User: The target is the phosphohistidine phosphatase SixA. Where does this antibody Fv sit on it?

Target sequence: MIQLVLARHAKSDWADEGLADHDRPLNERGRRDAPQVARAVSRRGVRPEVLLSSTALRAATTAEAFAAEFEVEVTQRADLYLADPPQLLAAAREAGADEVMVVAHDPGMSELVSRLADRDVRMVTCAVAIFTWHDGTWDDVDATAPDAFELLTP

Starting design: VH: QVQLVQSGAEVKKPGSSVKVSCKASGYTSTGREINWVRQAPGQGLEYLGIIDTELGGINYNEKFKGRVTITADKSTSTAYMELSSLRSEDTAVYYCARLQLVDPVTKTSYAVWGQGTMVTVSS VL: DVVMTQSPLSLPVTLGQPASISCRSSQSLDDDDGSIFLYWFQQRPGQSPRRLIYQVSKRSSGVPDRFSGSGSGTDFTLKISRVEAEDVGVYYCMQRWDARRTFGQGTKLEIK

This is the structural model for those sequences.
Amino acid sequence: MIQLVLARHAKSDWADEGLADHDRPLNERGRRDAPQVARAVSRRGVRPEVLLSSTALRAATTAEAFAAEFEVEVTQRADLYLADPPQLLAAAREAGADEVMVVAHDPGMSELVSRLADRDVRMVTCAVAIFTWHDGTWDDVDATAPDAFELLTP
Amino acid sequence: QVQLVQSGAEVKKPGSSVKVSCKASGYTSTGREINWVRQAPGQGLEYLGIIDTELGGINYNEKFKGRVTITADKSTSTAYMELSSLRSEDTAVYYCARLQLVDPVTKTSYAVWGQGTMVTVSS
Amino acid sequence: DVVMTQSPLSLPVTLGQPASISCRSSQSLDDDDGSIFLYWFQQRPGQSPRRLIYQVSKRSSGVPDRFSGSGSGTDFTLKISRVEAEDVGVYYCMQRWDARRTFGQGTKLEIK
Repeated sequence: MIQLVLARHAKSDWADEGLADHDRPLNERGRRDAPQVARAVSRRGVRPEVLLSSTALRAATTAEAFAAEFEVEVTQRADLYLADPPQLLAAAREAGADEVMVVAHDPGMSELVSRLADRDVRMVTCAVAIFTWHDGTWDDVDATAPDAFELLTP
Repeated sequence: QVQLVQSGAEVKKPGSSVKVSCKASGYTSTGREINWVRQAPGQGLEYLGIIDTELGGINYNEKFKGRVTITADKSTSTAYMELSSLRSEDTAVYYCARLQLVDPVTKTSYAVWGQGTMVTVSS
Repeated sequence: DVVMTQSPLSLPVTLGQPASISCRSSQSLDDDDGSIFLYWFQQRPGQSPRRLIYQVSKRSSGVPDRFSGSGSGTDFTLKISRVEAEDVGVYYCMQRWDARRTFGQGTKLEIK
């Protein structure tokens, strides 16, 4: 079984114009939504073995809310910052696990989710897409249709 | 005082490449990202891409993905934009810019642009 | 990519009269990430561009209060309450959604 959990970071704060994009924090809504969505994902029995995050503050902070629910550590990856679909998939494959969560950014996240679901999916902030290949390997990901797809939003 | 100084004008043949430099000077704690924009003669502004000069994160305009390469050298405070497989329609003034500077006293935002680099592609 | 569409593309204005420039985005700029990152730039003849407005409505340092920005969602407007001779040039909107940036085509403002 392969389970790929794809999340867009929670809502970020735009008030400080001078911050580099990488350093923008979550806003109040994002800080509320992240633990709420993490609990919803946990209630579905989802337990990633590996939790990857972009190094961007908004992504890492979102990932920490999931890490608390799943009792795993966040592994931050610089190559997930603004990653496109091939970069997102490469990081998931390199994790060395069958159940992997990735927290990153749009538009790469929406593009990848839409490709795997074979329909237009817009990943709003803090959306989580859960894909399952019951009898597959990583070779089946992005090669065959998933056996299951679920989308959770805040 | 924050400044961006670009390399000089270039004349290139079709099919070749050009690399424009943008040297940043002056202290700032804001606006570390360098944006690249071009303007063909008599035409509007066209965004090429952006680099986070501290972390190296890059985003390109999709139109130019595969032909444009943006890099930065922290040790010299210099960003670079390289455009390959040049065509006559790539003739333009190329700008670098810091668009998110903030005055720490007044808290107002401002931008600084480089002087522009004319790149002429002629057969 | 987010497409930014300006109108009009050419704007002749009588000195001392108001001017209004519209910018429309191909998708909403405000609901998903909780922010509206819409900028306005001015390029006077023979000069590098300069920024007038950031975050839809905030004036950059040194920009006169006769310039104002407004809008939300997909529709944004730059207004000049009384056009002066120094306002001649081309005006561009630019969006910044996530890390992407795109310009509108430009609006050339001229004095009649």

Advisor: It covers a site made mostly of loops, where charged residues such as Arg8 and Asp84 mix with Trp14, Tyr81 and Leu82. All structures and binding effects here are computed, not measured. HC and LC mark the antibody's heavy and light chains, each numbered sequentially; unprefixed residues belong to SixA.

User: The first round changes HC threonine 30 to asparagine and LC arginine 96 to tryptophan. What happens?

Advisor: HC Thr30 in CDR-H1 rests against Gly18, and LC Arg96 in CDR-L3 lies near the similarly charged Arg24. The variant is predicted to bind far more weakly, so the start remains the running best. No reliable pose emerges to show which substitution is responsible.

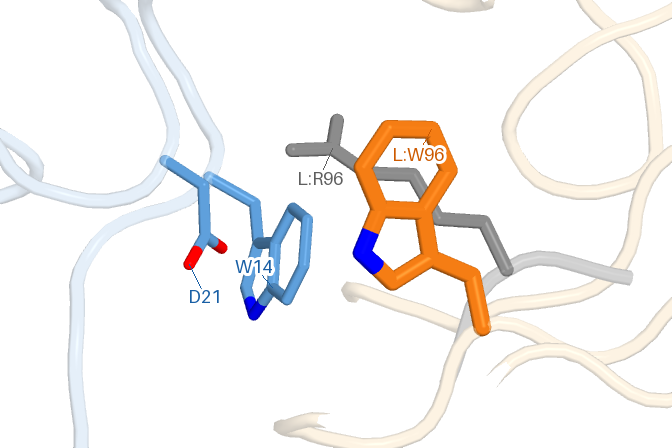
LC arginine 96 to tryptophan, with the old side chain gray, the new one orange, and target Trp14 and Asp21 blue. The close-ups each come from a single predicted structure, whose polar contacts are dashed; the description keeps to bonds found in a majority of the models.

User: What about HC valine 102 to tyrosine?

Advisor: This CDR-H3 valine only grazes Glu17 and Gly18. The substitution is computed to be strongly unfavorable and is dropped. The antibody cannot be placed with confidence, so a lack of room for the ring is only a guess.

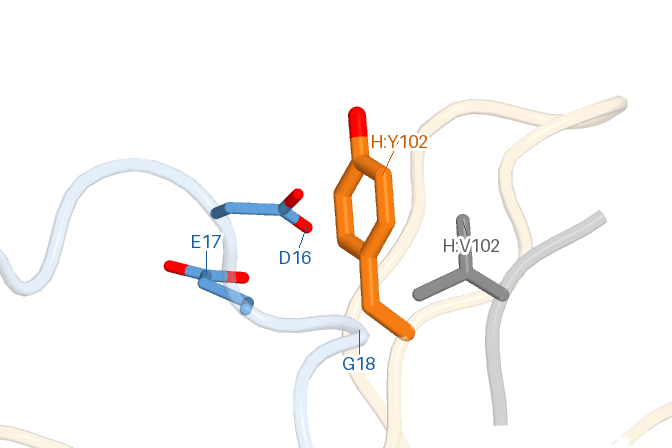
HC valine 102 to tyrosine, beside target Asp16, Glu17 and Gly18.

User: And HC glycine 57 to alanine?

Advisor: The glycine, in CDR-H2, makes glancing contact with Tyr81. Alanine is predicted to improve binding, giving a new running best. It packs against Tyr81, and the added methyl group probably explains the gain, although LC Asp32 loses a hydrogen bond to the Thr125 backbone.

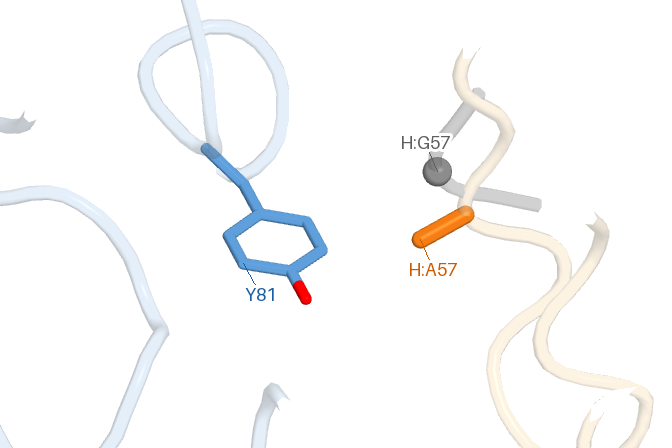
HC glycine 57 to alanine, beside target Tyr81.

User: How do HC isoleucine 58 to threonine and LC isoleucine 36 to asparagine fare?

Advisor: Neither isoleucine, in CDR-H2 and CDR-L1 respectively, touches SixA consistently. This variant is predicted to bind much more tightly and becomes the running best. HC Thr58 just brushes Leu82, as LC Asn36 does Arg122, but the pose shifts. HC Arg32 gains packing with His22, HC Glu33 trades its hold on Ala20 and the Asp21 backbone for a hydrogen bond to Tyr81, and HC Ala57 leaves Tyr81. The new residues' contacts hardly explain the gain; the repositioning might, and neither substitution can be credited alone.

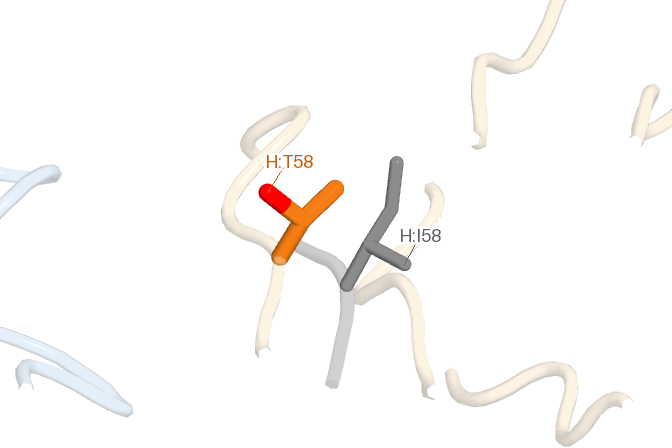
HC isoleucine 58 to threonine, with no target residue near enough to draw.

User: Next come LC tryptophan 97 to aspartate and LC aspartate 98 to leucine. What follows?

Advisor: In CDR-L3, the tryptophan lies against Asp106, Pro107 and Arg122, while the aspartate touches Asp106 and sits near Asp21. The pair is computed to be favorable and joins the running best. LC Asp97 keeps only Pro107, LC Leu98 nestles against Tyr81, Leu82 and His105, and HC Ala57 reaches Leu82. Replacing a carboxylate among acidic neighbors with nonpolar packing plausibly outweighs several polar contacts lost elsewhere, though the two substitutions are not separated.

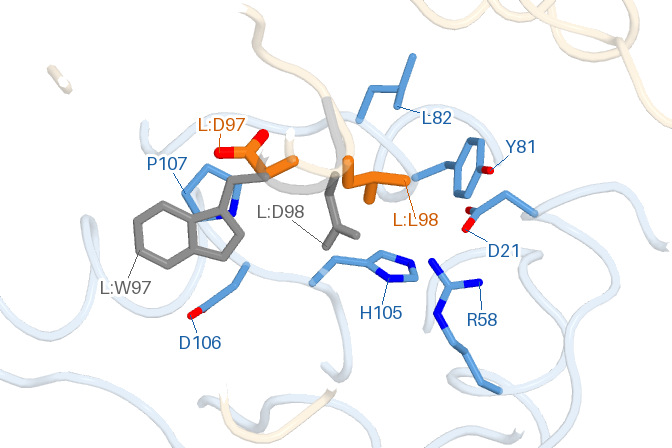
LC aspartate 98 to leucine and LC tryptophan 97 to aspartate, among target Asp21, Tyr81, Leu82, His105, Asp106 and Pro107.

User: Does LC leucine 98 to isoleucine matter?

Advisor: The leucine contacts Tyr81, Leu82 and His105. Predicted binding is essentially unchanged, and the running best keeps leucine. Isoleucine meets the same residues, suggesting that this patch accepts either branching pattern.

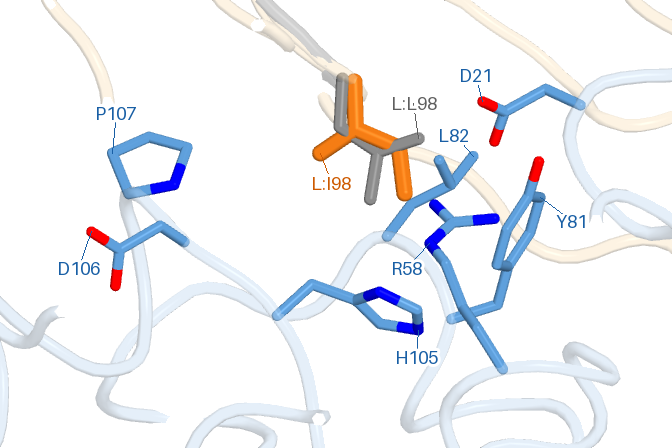
LC leucine 98 to isoleucine, near target Tyr81, Leu82 and His105.

User: What does HC asparagine 59 to lysine do?

Advisor: This CDR-H2 asparagine hydrogen bonds to Asp84 and the Leu82 backbone. Lysine is predicted to impair binding severely and is not kept. It retains the backbone bond and forms a salt bridge with Asp84, so its own contacts do not explain the result. The longer side chain may unsettle the loop, since HC Asp52 loses Tyr81 and HC Leu55 moves from Ala78 to His22.

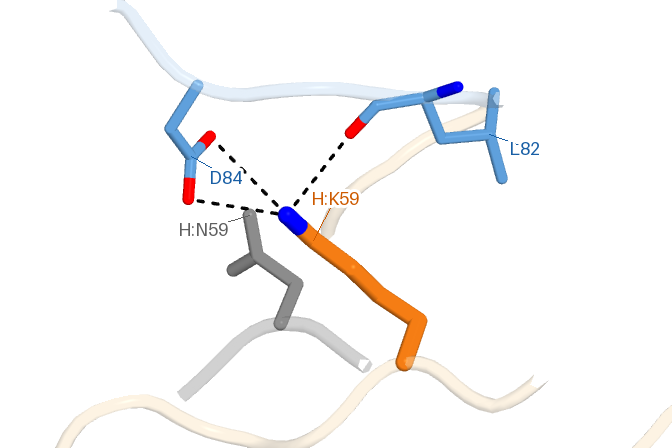
HC asparagine 59 to lysine, beside target Leu82 and Asp84.

User: And LC serine 35 to glycine?

Advisor: The serine, in CDR-L1, leans on Trp14. The substitution is computed to be roughly neutral, so the running best stands. Glycine scarcely reaches Trp14, implying that the serine's packing contributes little.

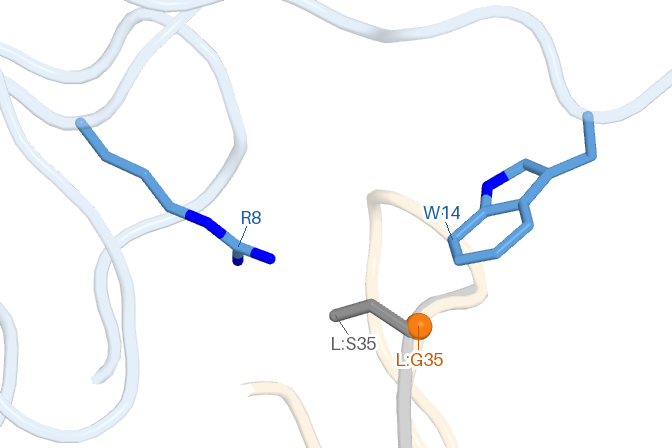
LC serine 35 to glycine, with target Arg8 and Trp14.

User: What if a round combines HC alanine 57 to methionine with LC aspartate 32 to lysine?

Advisor: The alanine touches Leu82. The CDR-L1 aspartate forms a salt bridge with Arg29, hydrogen bonds with Lys11 and Thr125, and packs against Val124 and Thr125. The combination is predicted to bind much more weakly and is set aside. In a shifted pose, HC Met57 contacts His22, Ala78 and Tyr81, while LC Lys32 merely skims Lys11. Charge reversal probably dismantles the aspartate's network, though methionine may contribute.

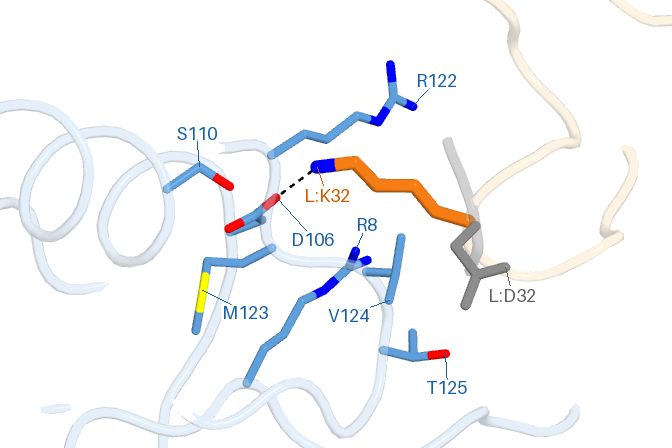
LC aspartate 32 to lysine, near target Arg8, Arg122, Val124 and Thr125.

User: How about LC aspartate 31 to phenylalanine with LC aspartate 33 to glycine?

Advisor: Both are in CDR-L1. LC Asp31 pairs with Arg8, close to Asp106. LC Asp33 pairs with Arg24, hydrogen bonds with Ser12 and Trp14, and touches Thr125. Together the substitutions are computed to be highly unfavorable, and neither is kept. LC Phe31 lies against Arg122, Met123 and Val124, and LC Gly33 only grazes Lys11. The new packing apparently cannot replace the lost polar contacts.

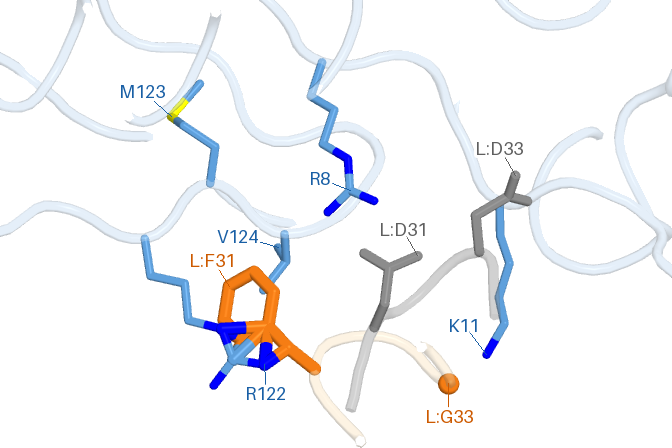
LC aspartate 33 to glycine and LC aspartate 31 to phenylalanine, with the old binder overlaid on the new pose near target Arg8, Lys11, Arg122, Met123 and Val124.

User: What comes of HC aspartate 52 to glutamate and LC leucine 98 to glutamate?

Advisor: HC Asp52 in CDR-H2 rests on Tyr81, and LC Leu98 on Tyr81, Leu82 and His105. The pair is predicted to impair binding, leaving the running best unchanged. HC Glu52 still touches Tyr81. LC Glu98 makes salt bridges with Arg8 and Arg58 and hydrogen bonds to His9, His105 and the Asp106 backbone. These may not repay the cost of stripping water from a charge and losing leucine's packing, although the HC substitution could also matter.

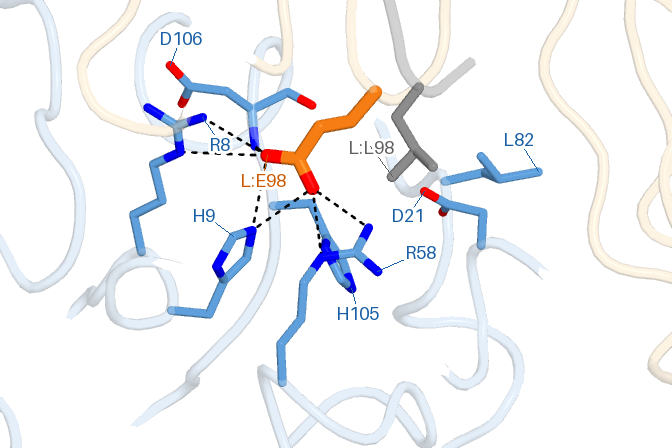
LC leucine 98 to glutamate, among target Arg8, His9, Arg58, His105 and Asp106.

User: And HC arginine 32 to leucine with LC aspartate 33 to tyrosine?

Advisor: The CDR-H1 arginine lies along Ala20 and His22, and the aspartate holds its network around Ser12, Trp14 and Arg24. This variant is predicted to bind far more weakly and is discarded. Its pose is too uncertain to read, but the result fits a need for LC Asp33 without isolating it.

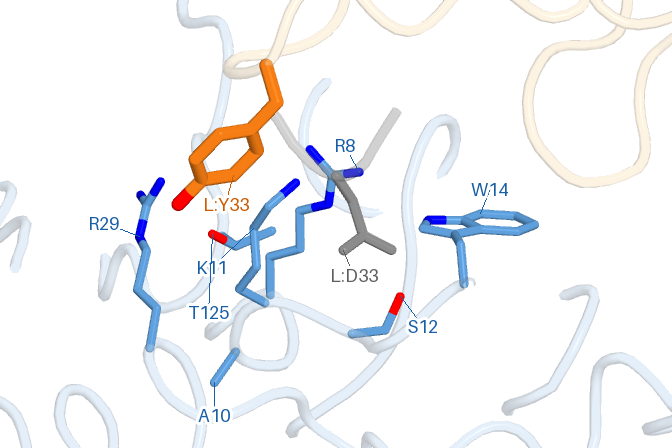
LC aspartate 33 to tyrosine, with the variant overlaid on the earlier pose near target Lys11, Ser12, Trp14 and Thr125.

User: What about HC lysine 107 to glycine and LC aspartate 97 to tyrosine?

Advisor: The CDR-H3 lysine has no lasting target contact, and the aspartate touches Pro107. This round is computed to be unfavorable, so both residues stay. HC Gly107 remains out of contact, while LC Tyr97 adds packing and a hydrogen bond with Asp106. However, LC Leu98 loses Tyr81 and HC Ala57 loses Leu82. The ring may disturb neighboring packing, or glycine may loosen CDR-H3.

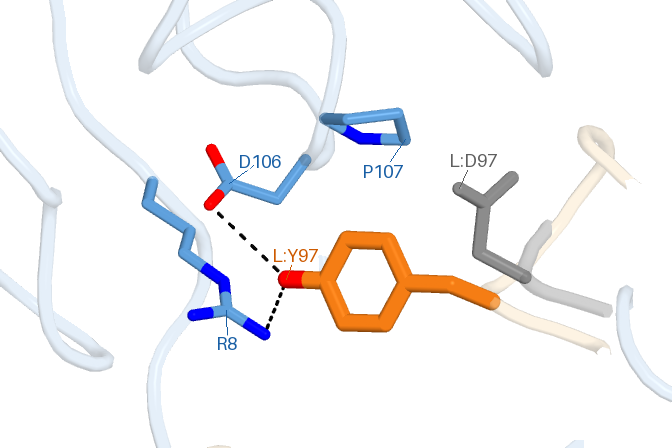
LC aspartate 97 to tyrosine, beside target Arg8, Asp106 and Pro107.

User: How do HC threonine 30 to leucine and LC aspartate 31 to asparagine compare?

Advisor: The threonine contacts Gly18, and the aspartate pairs with Arg8. The substitutions are predicted to impair binding and are not adopted. HC Leu30 has no stable contact, and LC Asn31 offers Arg8 only a hydrogen bond. Either loss could be the cause, even though LC Asp32 picks up a salt bridge to Arg8.

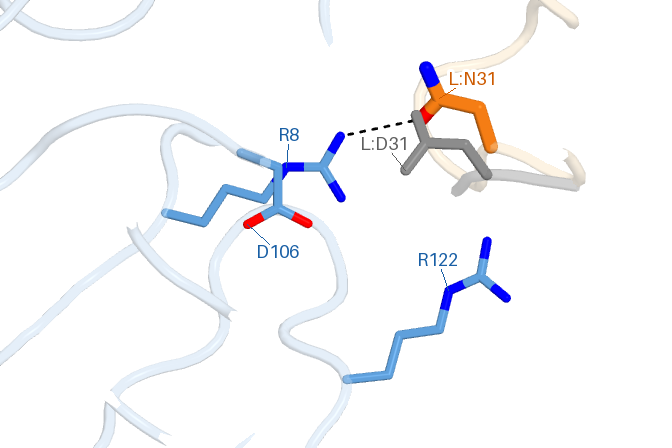
LC aspartate 31 to asparagine, near target Arg8, Asp106 and Arg122.

User: Which design is best overall?

Advisor: The running best from round five, which has a confidently modelled interface and is predicted to bind much more tightly than the start. It carries HC Ala57, HC Thr58, LC Asn36, LC Asp97 and LC Leu98.

Final design: VH: QVQLVQSGAEVKKPGSSVKVSCKASGYTSTGREINWVRQAPGQGLEYLGIIDTELGATNYNEKFKGRVTITADKSTSTAYMELSSLRSEDTAVYYCARLQLVDPVTKTSYAVWGQGTMVTVSS VL: DVVMTQSPLSLPVTLGQPASISCRSSQSLDDDDGSNFLYWFQQRPGQSPRRLIYQVSKRSSGVPDRFSGSGSGTDFTLKISRVEAEDVGVYYCMQRDLARRTFGQGTKLEIK

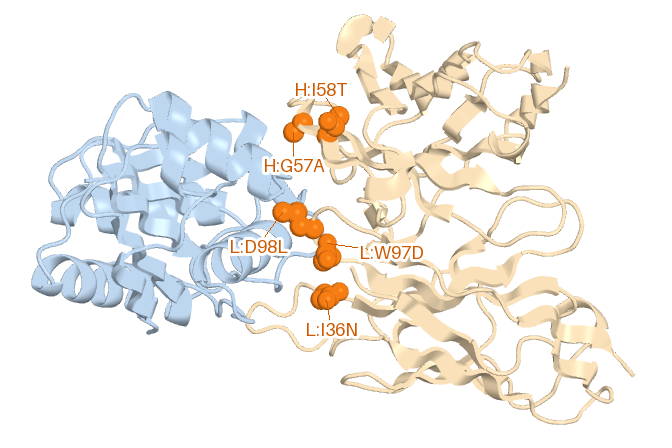
The whole final complex, with SixA pale blue, the antibody pale orange, and side chains that differ from the start as orange spheres.

User: So what does SixA want from a binder?

Advisor: The predictions favor an acidic CDR-L1, with LC Asp31, LC Asp32 and LC Asp33 facing Arg8, Arg29 and Arg24. They also favor nonpolar packing around Tyr81 and Leu82, from leucine or isoleucine at LC 98 and a small alanine at HC 57, with HC Asn59 hydrogen bonding alongside. Polar residues at HC 58 and LC 36 are favored as a pair, and LC 35 tolerates glycine.

They argue against lysine at HC 59 and tyrosine at HC 102 and, from paired substitutions only, against removing those CDR-L1 aspartates or placing an acid at LC 98. An extra salt bridge is no guarantee of tighter predicted binding when existing packing is lost.